# Lecture notes: a minibinder against a CBS domain-containing protein

The surface covered here is a patch where one helix of the target meets a run of loops and the edge of two strands. It mixes greasy spots with histidines, acids, arginines and exposed backbone, so a binder has to offer both nonpolar and polar groups. The target is a CBS domain-containing protein from Actinomycetes, and the binder is an 85-residue minibinder. The structures and the verdicts on binding alike were computed, not measured in a laboratory.

Target sequence: MTSHAAEPARSVRDAMVTVPWTHDVGLTVAGAHEAFTDSHVHMLLLTDGGRLRGTLVRADLGAATDPARPALELATLAGRTVHPEHGRDDVLALMRQRETRRLAVVDDDGMLVGLLCLKRTFDGFCSDADVRARALDHGGVHRIGR

Starting binder sequence: MSEEESEYSFLPKEEEIRYQRELLERAREAGVSEEEVEEFLELAAEEPWRVRFAYLLKLVSANEKGPEAAARAAREILAELRRSR

A model of the two together, with the target as the first chain:
């Protein structure tokens, strides 16, 4: 029987999805609406050379009517990022308090290194395995929504 | 000085400090003094955003557990802040 006498401190890095789907900063409002047709998509991550430039949730799009408008103009970073070295359980408490289910994980250089995904039950995080299982159900294609 | 930190900081620094003060009210209920709170806020304001936010996160978590936990977290952080000077 194997047992652990101590629990090591865990960080956001230990709980984050490490290969989140991203979009180029050129994404249009039309492209953002298309991405959000997949009910599993809660946050869009807009990057440039790996650096996180903005995030979008459905509410950010609002009633925007110009499909060609850059989605980045509606995006924000405030309130939507954490660092990989921040404490996992401490961030979970914050996410529960704020009722937020997605946080982008950025390092000291602003590089996107992951996505922290809280389950709908608010009792734990989605893993890389959970994300891979969803992709395999859809045949491994980019398009999700069937 | 902390220009890149402000782009990715969770809250503007002034709002973060106000939130930290609000969280420390529970610690006050368990005996943390007003002088300790003011020292905490003054010293934390000198840290980069990653460190300040780490401390804020610990206070959030501790507040869910009650005033005694909040006070313990506040004093542990203050001890760390005093050592890093």
């Amino acid at each position: 029987m194997t047992s652990h006498a101590a629990e090591p401190a865990r960080s956001v890095r230990d709980a984050m999805v490490t290969v989140p789907w991203t979009h180029d900063v050129g994404l249009t409002v039309a492209g953002a609406h298309e991405a959000f047709t997949d009910s599993h998509v809660h946050m869009l991550l807009l990057t440039d050379g790996g650096r996180l430039r903005g995030t979008l949730v459905r509410a950010d799009l609002g009633a925007a009517t110009d499909p060609a408008r850059p989605a980045l103009e509606l995006a924000t970073l405030a309130g939507r990022t954490v660092h990989p070295e921040h404490g996992r359980d401490d961030v979970l408490a914050l996410m529960r308090q704020r009722e937020t289910r997605r946080l982008a994980v950025v390092d000291d250089d602003g590089m996107l290194v992951g996505l922290l995904c809280l389950k709908r039950t608010f009792d734990g995080f989605c893993s890389d395995a959970d994300v891979r299982a969803r992709a395999l159900d859809h045949g491994g294609v980019h398009r999700i929504g069937r | 000085m902390s220009e890149e930190e402000s782009e990715y900081s969770f809250l503007p620094k002034e709002e973060e400090i106000r939130y930290q003060r609000e969280l420390l009210e529970r610690a006050r209920e368990a005996g943390v003094s007003e002088e300790e709170v003011e020292e905490f806020l003054e010293l934390a304001a000198e840290e980069p955003w990653r460190v300040r936010f780490a401390y804020l996160l610990k206070l959030v978590s501790a507040n869910e557990k009650g005033p005694e936990a909040a006070a313990r977290a506040a004093r542990e952080i203050l001890a760390e802040l005093r050592r890093s000077r």

On the target, the helix contributes D89, D90, V91, A93, L94, Q97 and R98. The loops contribute L77 to H86 along with D108 and G110, and the strands add R51, L52 and V106. The starting binder met this patch with a loop near its front end (E7, Y8, F10), with Y19 on helix 1, and with a face of helix 3 running from W49 to E64. Each round made one swap in the parent sequence, meaning the best design so far. A swap was carried forward only if it was predicted to improve on that parent.

Round 1. The swap was F to Y at position 53, on helix 3. It gave a poorer predicted binder, and the parent sequence was kept. F53 had packed against the target's H86 and L94. Y53 kept both, reached T81 and V82 as well, and its side chain hydrogen-bonded to the backbone of T81. The longer contact list did not pay off, perhaps because the added hydroxyl brought a polar group to a spot that suits a nonpolar ring.

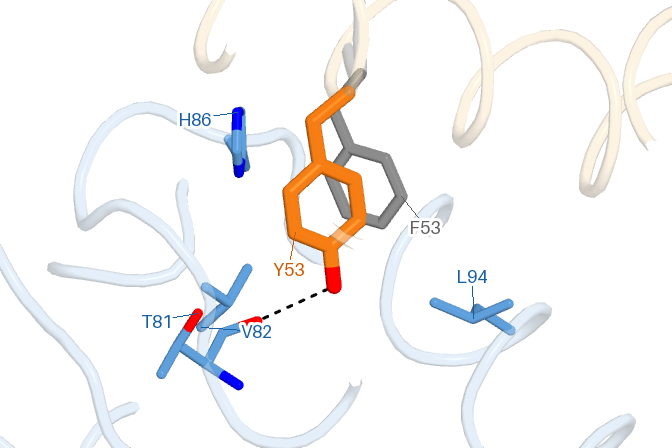
F53Y in close-up, with the old side chain in gray, the new one in orange and the target's T81, V82, H86 and L94 in blue. Here and below, any dashes link polar atoms that lie close in one sampled model; a bond that most other predictions lack is treated as absent in the text.

Round 2. The swap was A to V at position 73, on helix 4. Predicted affinity fell, so the parent sequence stayed in place. Neither side chain had a steady contact with the target. Elsewhere, the binder's F10 lost its backbone pairing with the target's G79 and its packing there, while S9 picked up hydrogen bonds to G79. The contacts do not show why a change at this distance should matter.

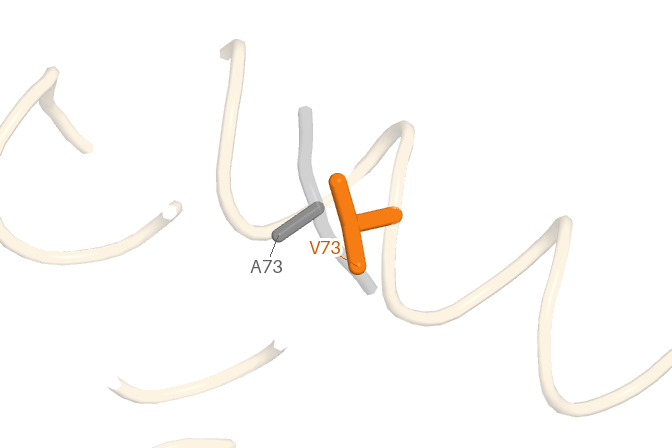
A73V in close-up, where no target residue is close enough to be drawn.

Round 3. The swap was E to P at position 7, in the front loop. It was predicted to be beneficial, and P7 entered the parent sequence. E7 had packed on the target's L77, and P7 touched that leucine only lightly. Y19 gained packing on the target's L94 and Q97, and E64 formed a salt bridge with R96, while R50 lost its packing on H83 and a backbone hydrogen bond to H86. A likely reason is that a nonpolar side chain suits the neighborhood of L77 better than a charged one.

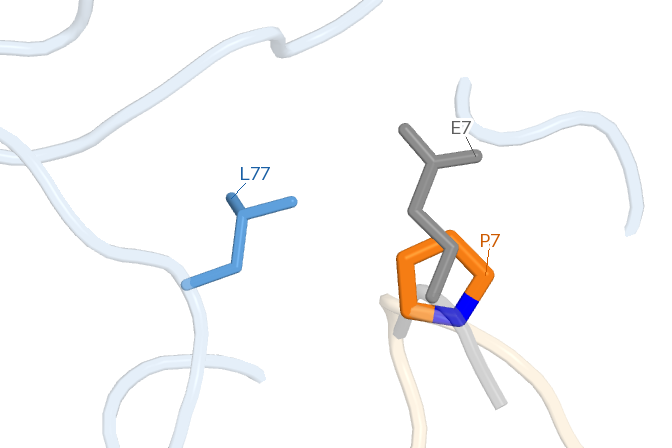
E7P in close-up, with the target's L77.

Round 4. The swap was Y to G at position 8, in the same loop. Predicted binding was greatly reduced, and the parent sequence did not change. The side chain of Y8 had hydrogen-bonded to the backbone of the target's L52 and packed on L52, L77, V106 and G110, while its own backbone hydrogen-bonded to T81. With G8 the model could not place the residue reliably. Glycine has no side chain to fill this site, which probably explains much of the loss.

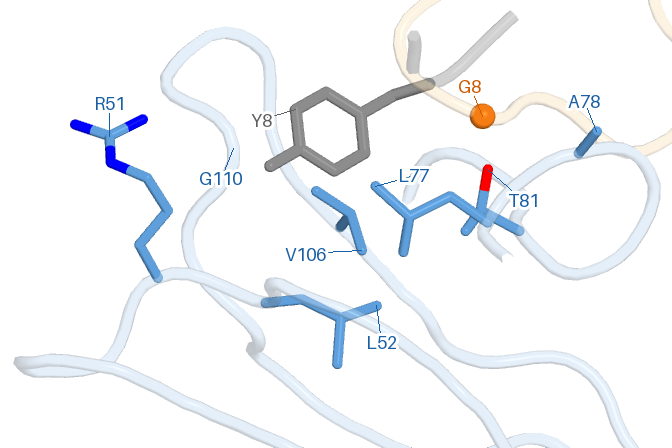
Y8G in close-up, with the target's R51, L52, L77, A78, T81, V106 and G110.

Round 5. The swap was L to A at position 57, on helix 3. The result was a better predicted binder, and A57 joined P7 in the parent sequence. L57 had packed on the target's H86, D90, V91 and L94; A57 kept only D90 and L94. Meanwhile Y8 gained packing on T81, and W49 gained V82 and H83. The smaller side chain may have left room for its neighbors to settle more closely.

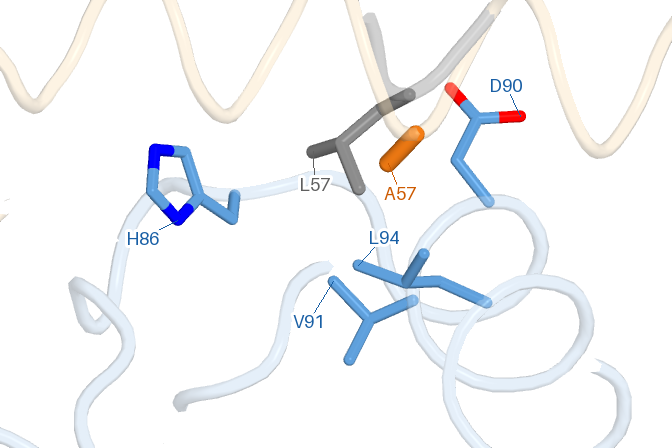
L57A in close-up, with the target's H86, D90, V91 and L94.

Round 6. The swap was P to E at position 12, in the loop before helix 1. It was predicted to be strongly deleterious, and the parent sequence was retained. P12 had no steady contact with the target, and E12 could not be placed with any certainty. Contacts therefore do not explain the loss. One possibility is that the rigid proline helped hold the loop in shape.

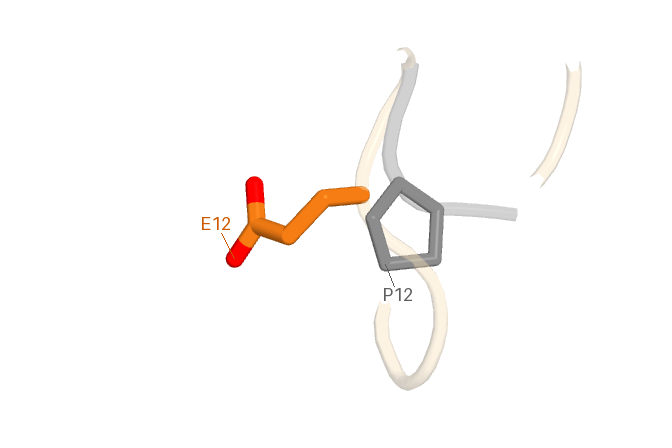
P12E in close-up, with the variant laid onto the earlier design's pose and no target residue close enough to be drawn.

Round 7. The swap was A to L at position 54, on helix 3. The variant was predicted to bind much more weakly, so the parent sequence stood. A54 had only grazed the target's H86, and L54 did no more. Around it, W49 lost V82 and H86 and A57 lost L94, though F53 gained V91. The extra bulk probably disturbed these neighbors without earning a contact of its own.

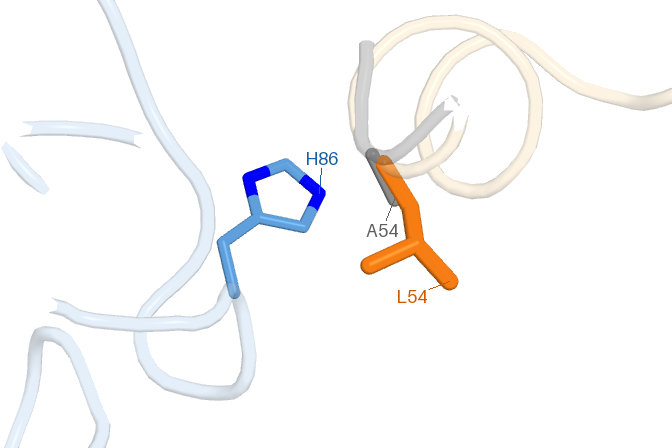
A54L in close-up, with the target's H86.

Round 8. The swap was F to R at position 53. Predicted affinity fell sharply, and the swap was not carried forward. In the parent by this point, F53 packed on the target's V82, H86 and L94. R53 kept only H86, and the binder settled in a different pose. A charged side chain is likely a poor match for a site lined partly by valine and leucine.

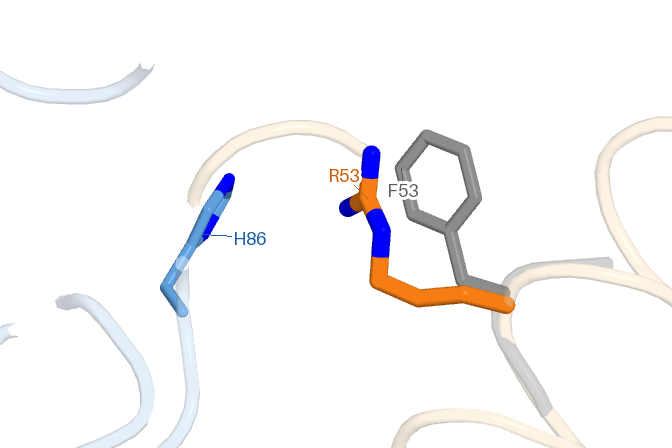
F53R in close-up, with the old binder laid onto the new pose and the target's H86.

Round 9. The swap was P to N at position 7. This made a much poorer predicted binder, and P7 was kept. P7 had packed on the target's L77; N7 gave that up and paired backbone to backbone with A78 instead. F10 also lost its packing on G79, and Y19 its hydrogen bond to Q97. Asparagine is polar, so it probably suits the nonpolar L77 less well than proline does.

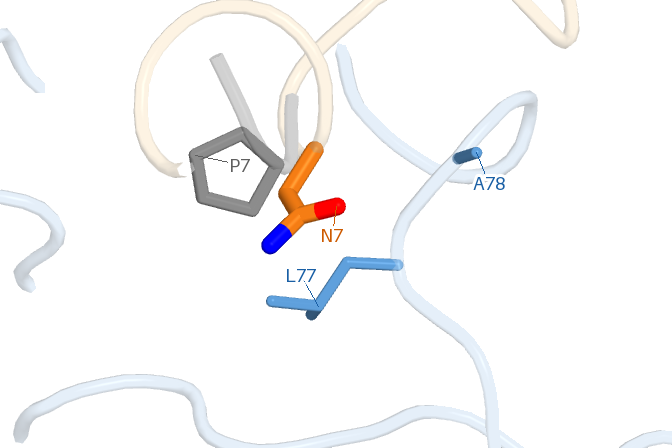
P7N in close-up, with the target's L77 and A78.

Round 10. The swap was Y to Q at position 8. It was predicted to be highly deleterious, leaving the parent sequence unchanged. Y8's hydrogen bonds to L52 and T81 and its packing on the target's L77, T81, V106 and G110 gave way to light touches on T81, D107 and G110. Y19 also lost its hydrogen bond to Q97. Glutamine is polar but has no aromatic ring, and the ring seems to be needed here.

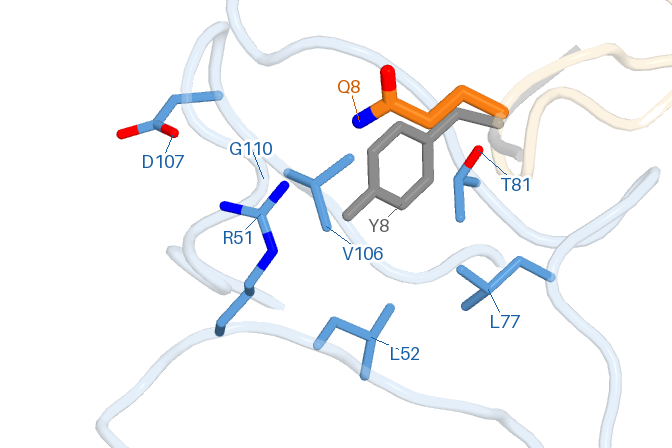
Y8Q in close-up, with the target's R51, L52, L77, T81, V106, D107 and G110.

Round 11. The swap was F to H at position 53. Predicted binding was much reduced, and F53 remained. The model gave no dependable placement for H53, so its contacts cannot be compared with F53's packing on the target's V82, H86 and L94. Histidine has a ring, but a smaller and more polar one, which may be why it was a poor substitute.

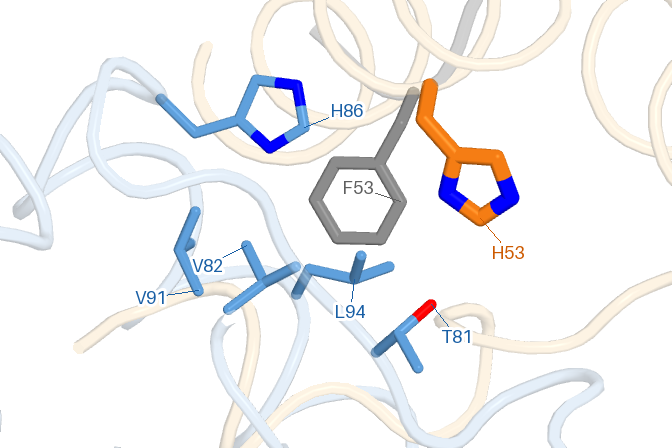
F53H in close-up, with the variant laid onto the earlier design's pose and the target's T81, V82, H86, V91 and L94.

Round 12. The swap was Y to F at position 19, on helix 1. The variant was predicted to bind far more weakly, and Y19 was kept. Y19 had hydrogen-bonded to the target's Q97 and packed on Q97 and R98. F19 kept that packing and added L94, but without a hydroxyl it could not make the hydrogen bond. That lost bond is the likeliest reason, although F10 also lost its packing on G79.

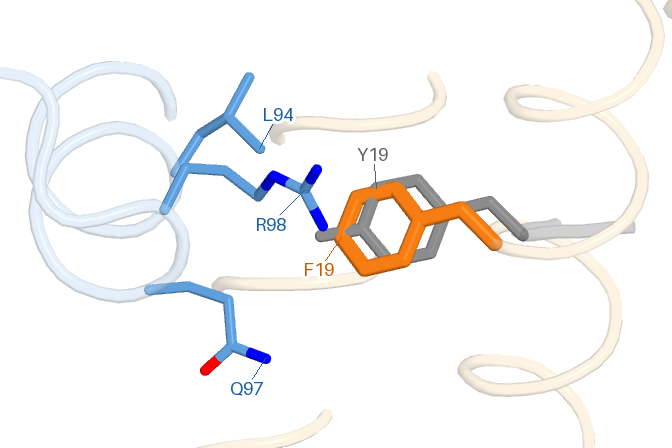
Y19F in close-up, with the target's L94, Q97 and R98.

Round 13. The swap was S to G at position 61, on helix 3. Predicted affinity dropped a long way, and the parent sequence carried on. S61 had hydrogen-bonded to the target's D90 and packed against it, and G61 had no steady contact at all. F10 also lost its backbone pairing and packing with G79. Losing the small polar group that faced an acid probably accounts for part of the fall.

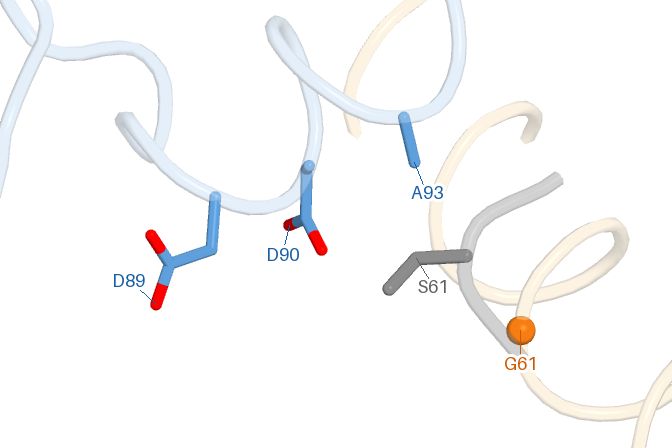
S61G in close-up, with the target's D89, D90 and A93.

Round 14. The swap was F to W at position 10, in the front loop. It gave a poorer predicted binder, so F10 stayed. W10 kept the backbone pairing with the target's G79 and the packing on G79, L94 and R98, and its side chain added a hydrogen bond to the backbone of G79. The contacts do not explain the result; the larger ring may simply fit less comfortably.

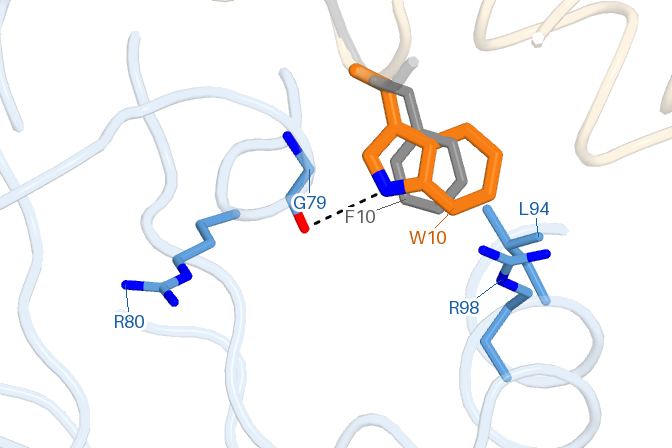
F10W in close-up, with the target's G79, R80, L94 and R98.

Round 15. The swap was E to I at position 64, near the end of the helix 3 face. It was predicted to be severely deleterious, and E64 was kept. E64 had packed on the target's A93, which I64 only brushed, and Y19 lost its hydrogen bond to Q97. Giving up a charged side chain for a nonpolar one may have cost something here, but the contacts offer only a partial account.

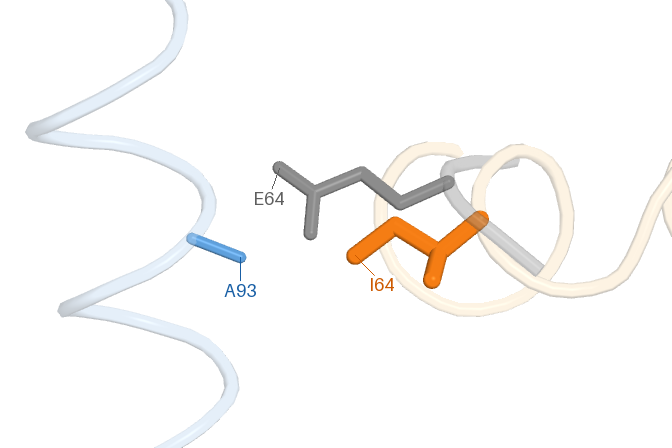
E64I in close-up, with the target's A93.

Round 16. The swap was E to W at position 64. Predicted binding was reduced, and the parent sequence held. W64 reached over the target's A93, R96 and Q97, but only lightly, and Y19 again lost its hydrogen bond to Q97. A big nonpolar ring evidently did not make up for the missing glutamate in the prediction.

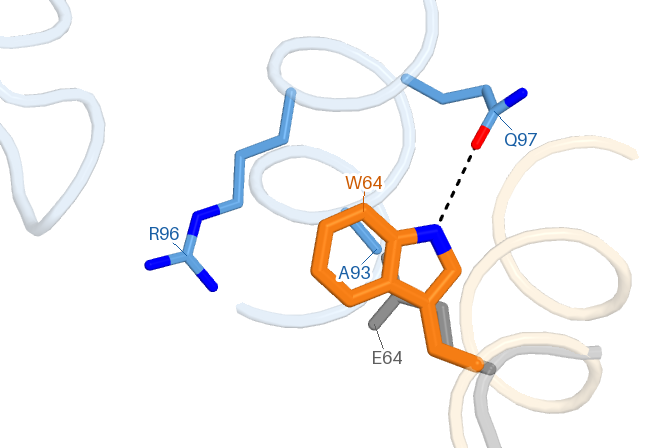
E64W in close-up, with the target's A93, R96 and Q97.

Round 17. The swap was V to I at position 60, on helix 3. The variant was predicted to bind more weakly, and V60 remained. Both side chains packed on the target's A93, L94 and Q97. L56 even gained packing on L94, and P7 a backbone pairing with A78. Nothing in the contacts accounts for the drop.

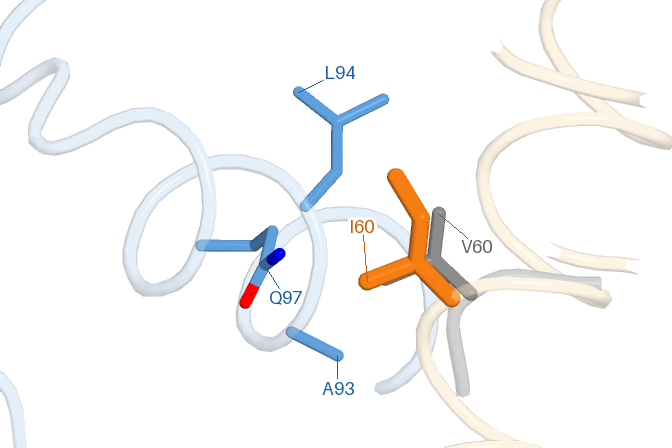
V60I in close-up, with the target's A93, L94 and Q97.

Round 18. The swap was Y to D at position 8. Predicted affinity collapsed, and Y8 was kept. D8 held no steady contact with the target, so all of Y8's packing and hydrogen bonds were gone, as was Y19's bond to Q97. E15 gained a salt bridge with R98. A short, charged side chain cannot replace a large aromatic one among L77, T81, V106 and G110.

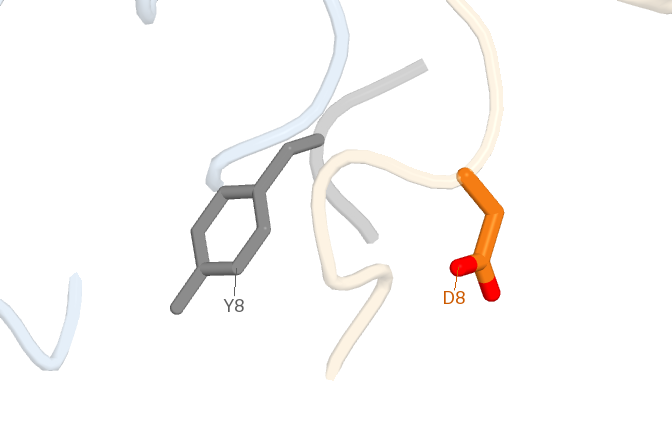
Y8D in close-up, with the old binder laid onto the new pose and no target residue close enough to be drawn.

Round 19. The swap was F to K at position 10. The result was a far poorer predicted binder, and the parent sequence was left as it was. F10 had packed on the target's G79, L94 and R98, whereas K10 could not be positioned reliably. Lysine brings a positive charge close to the positively charged R98, a likely source of trouble.

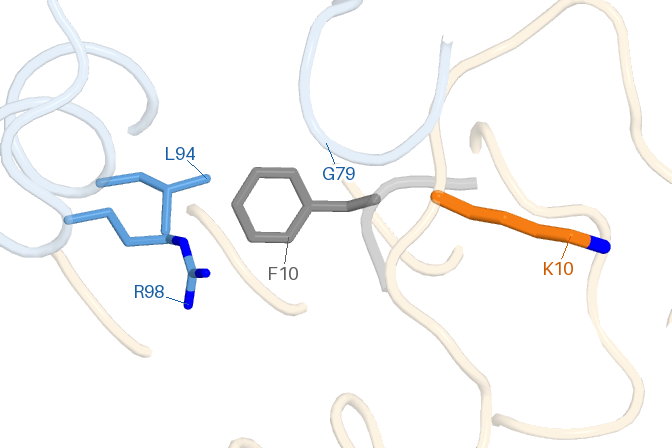
F10K in close-up, with the target's G79, L94 and R98.

The best design overall was therefore the parent sequence left after the last round. It carries two swaps, E to P at position 7 and L to A at position 57, and is predicted to bind much more tightly than the starting design.

Final binder sequence: MSEEESPYSFLPKEEEIRYQRELLERAREAGVSEEEVEEFLELAAEEPWRVRFAYLAKLVSANEKGPEAAARAAREILAELRRSR

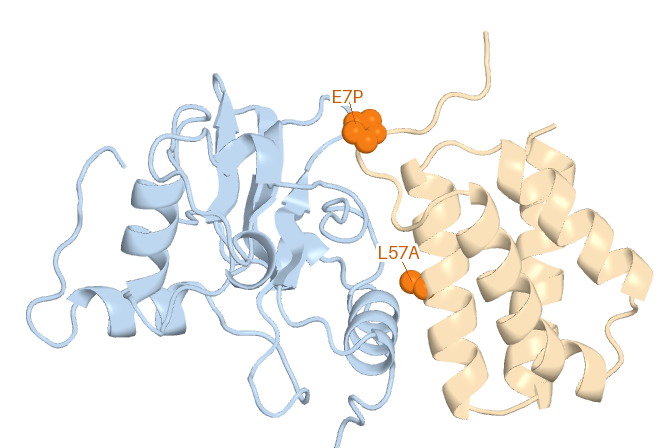
The whole final complex, with the target in pale blue, the binder in pale orange and the side chains that differ from the start as orange spheres.

What does this target want from a binder? The predictions favor a tyrosine at position 8, with its ring among L77, T81, V106 and G110 and its side chain bonded to the backbone of L52; glycine, glutamine and aspartate all fared far worse. They favor phenylalanine at positions 10 and 53. Tryptophan at 10 and tyrosine at 53 were milder losses than the charged replacements, so an aromatic ring helps, but its size and polarity matter too. Position 7, beside L77, is best served by proline, ahead of both glutamate and asparagine.

Polar groups matter where the target helix offers partners: the hydroxyl of Y19 for Q97, and S61 for D90. Glutamate is preferred at 64 over isoleucine or tryptophan, for reasons the contacts leave partly open. Along helix 3, small side chains suit positions 54 and 57, and valine at 60 did better than isoleucine. W49 and R50 also make many contacts, including R50's salt bridge with D108, but neither was varied, so their importance is only inferred.

The predictions advise against charge at 10 and 53, and against added bulk at 54. They also caution that more contacts need not mean better predicted binding, and that residues away from the interface, such as P12 and A73, can still matter.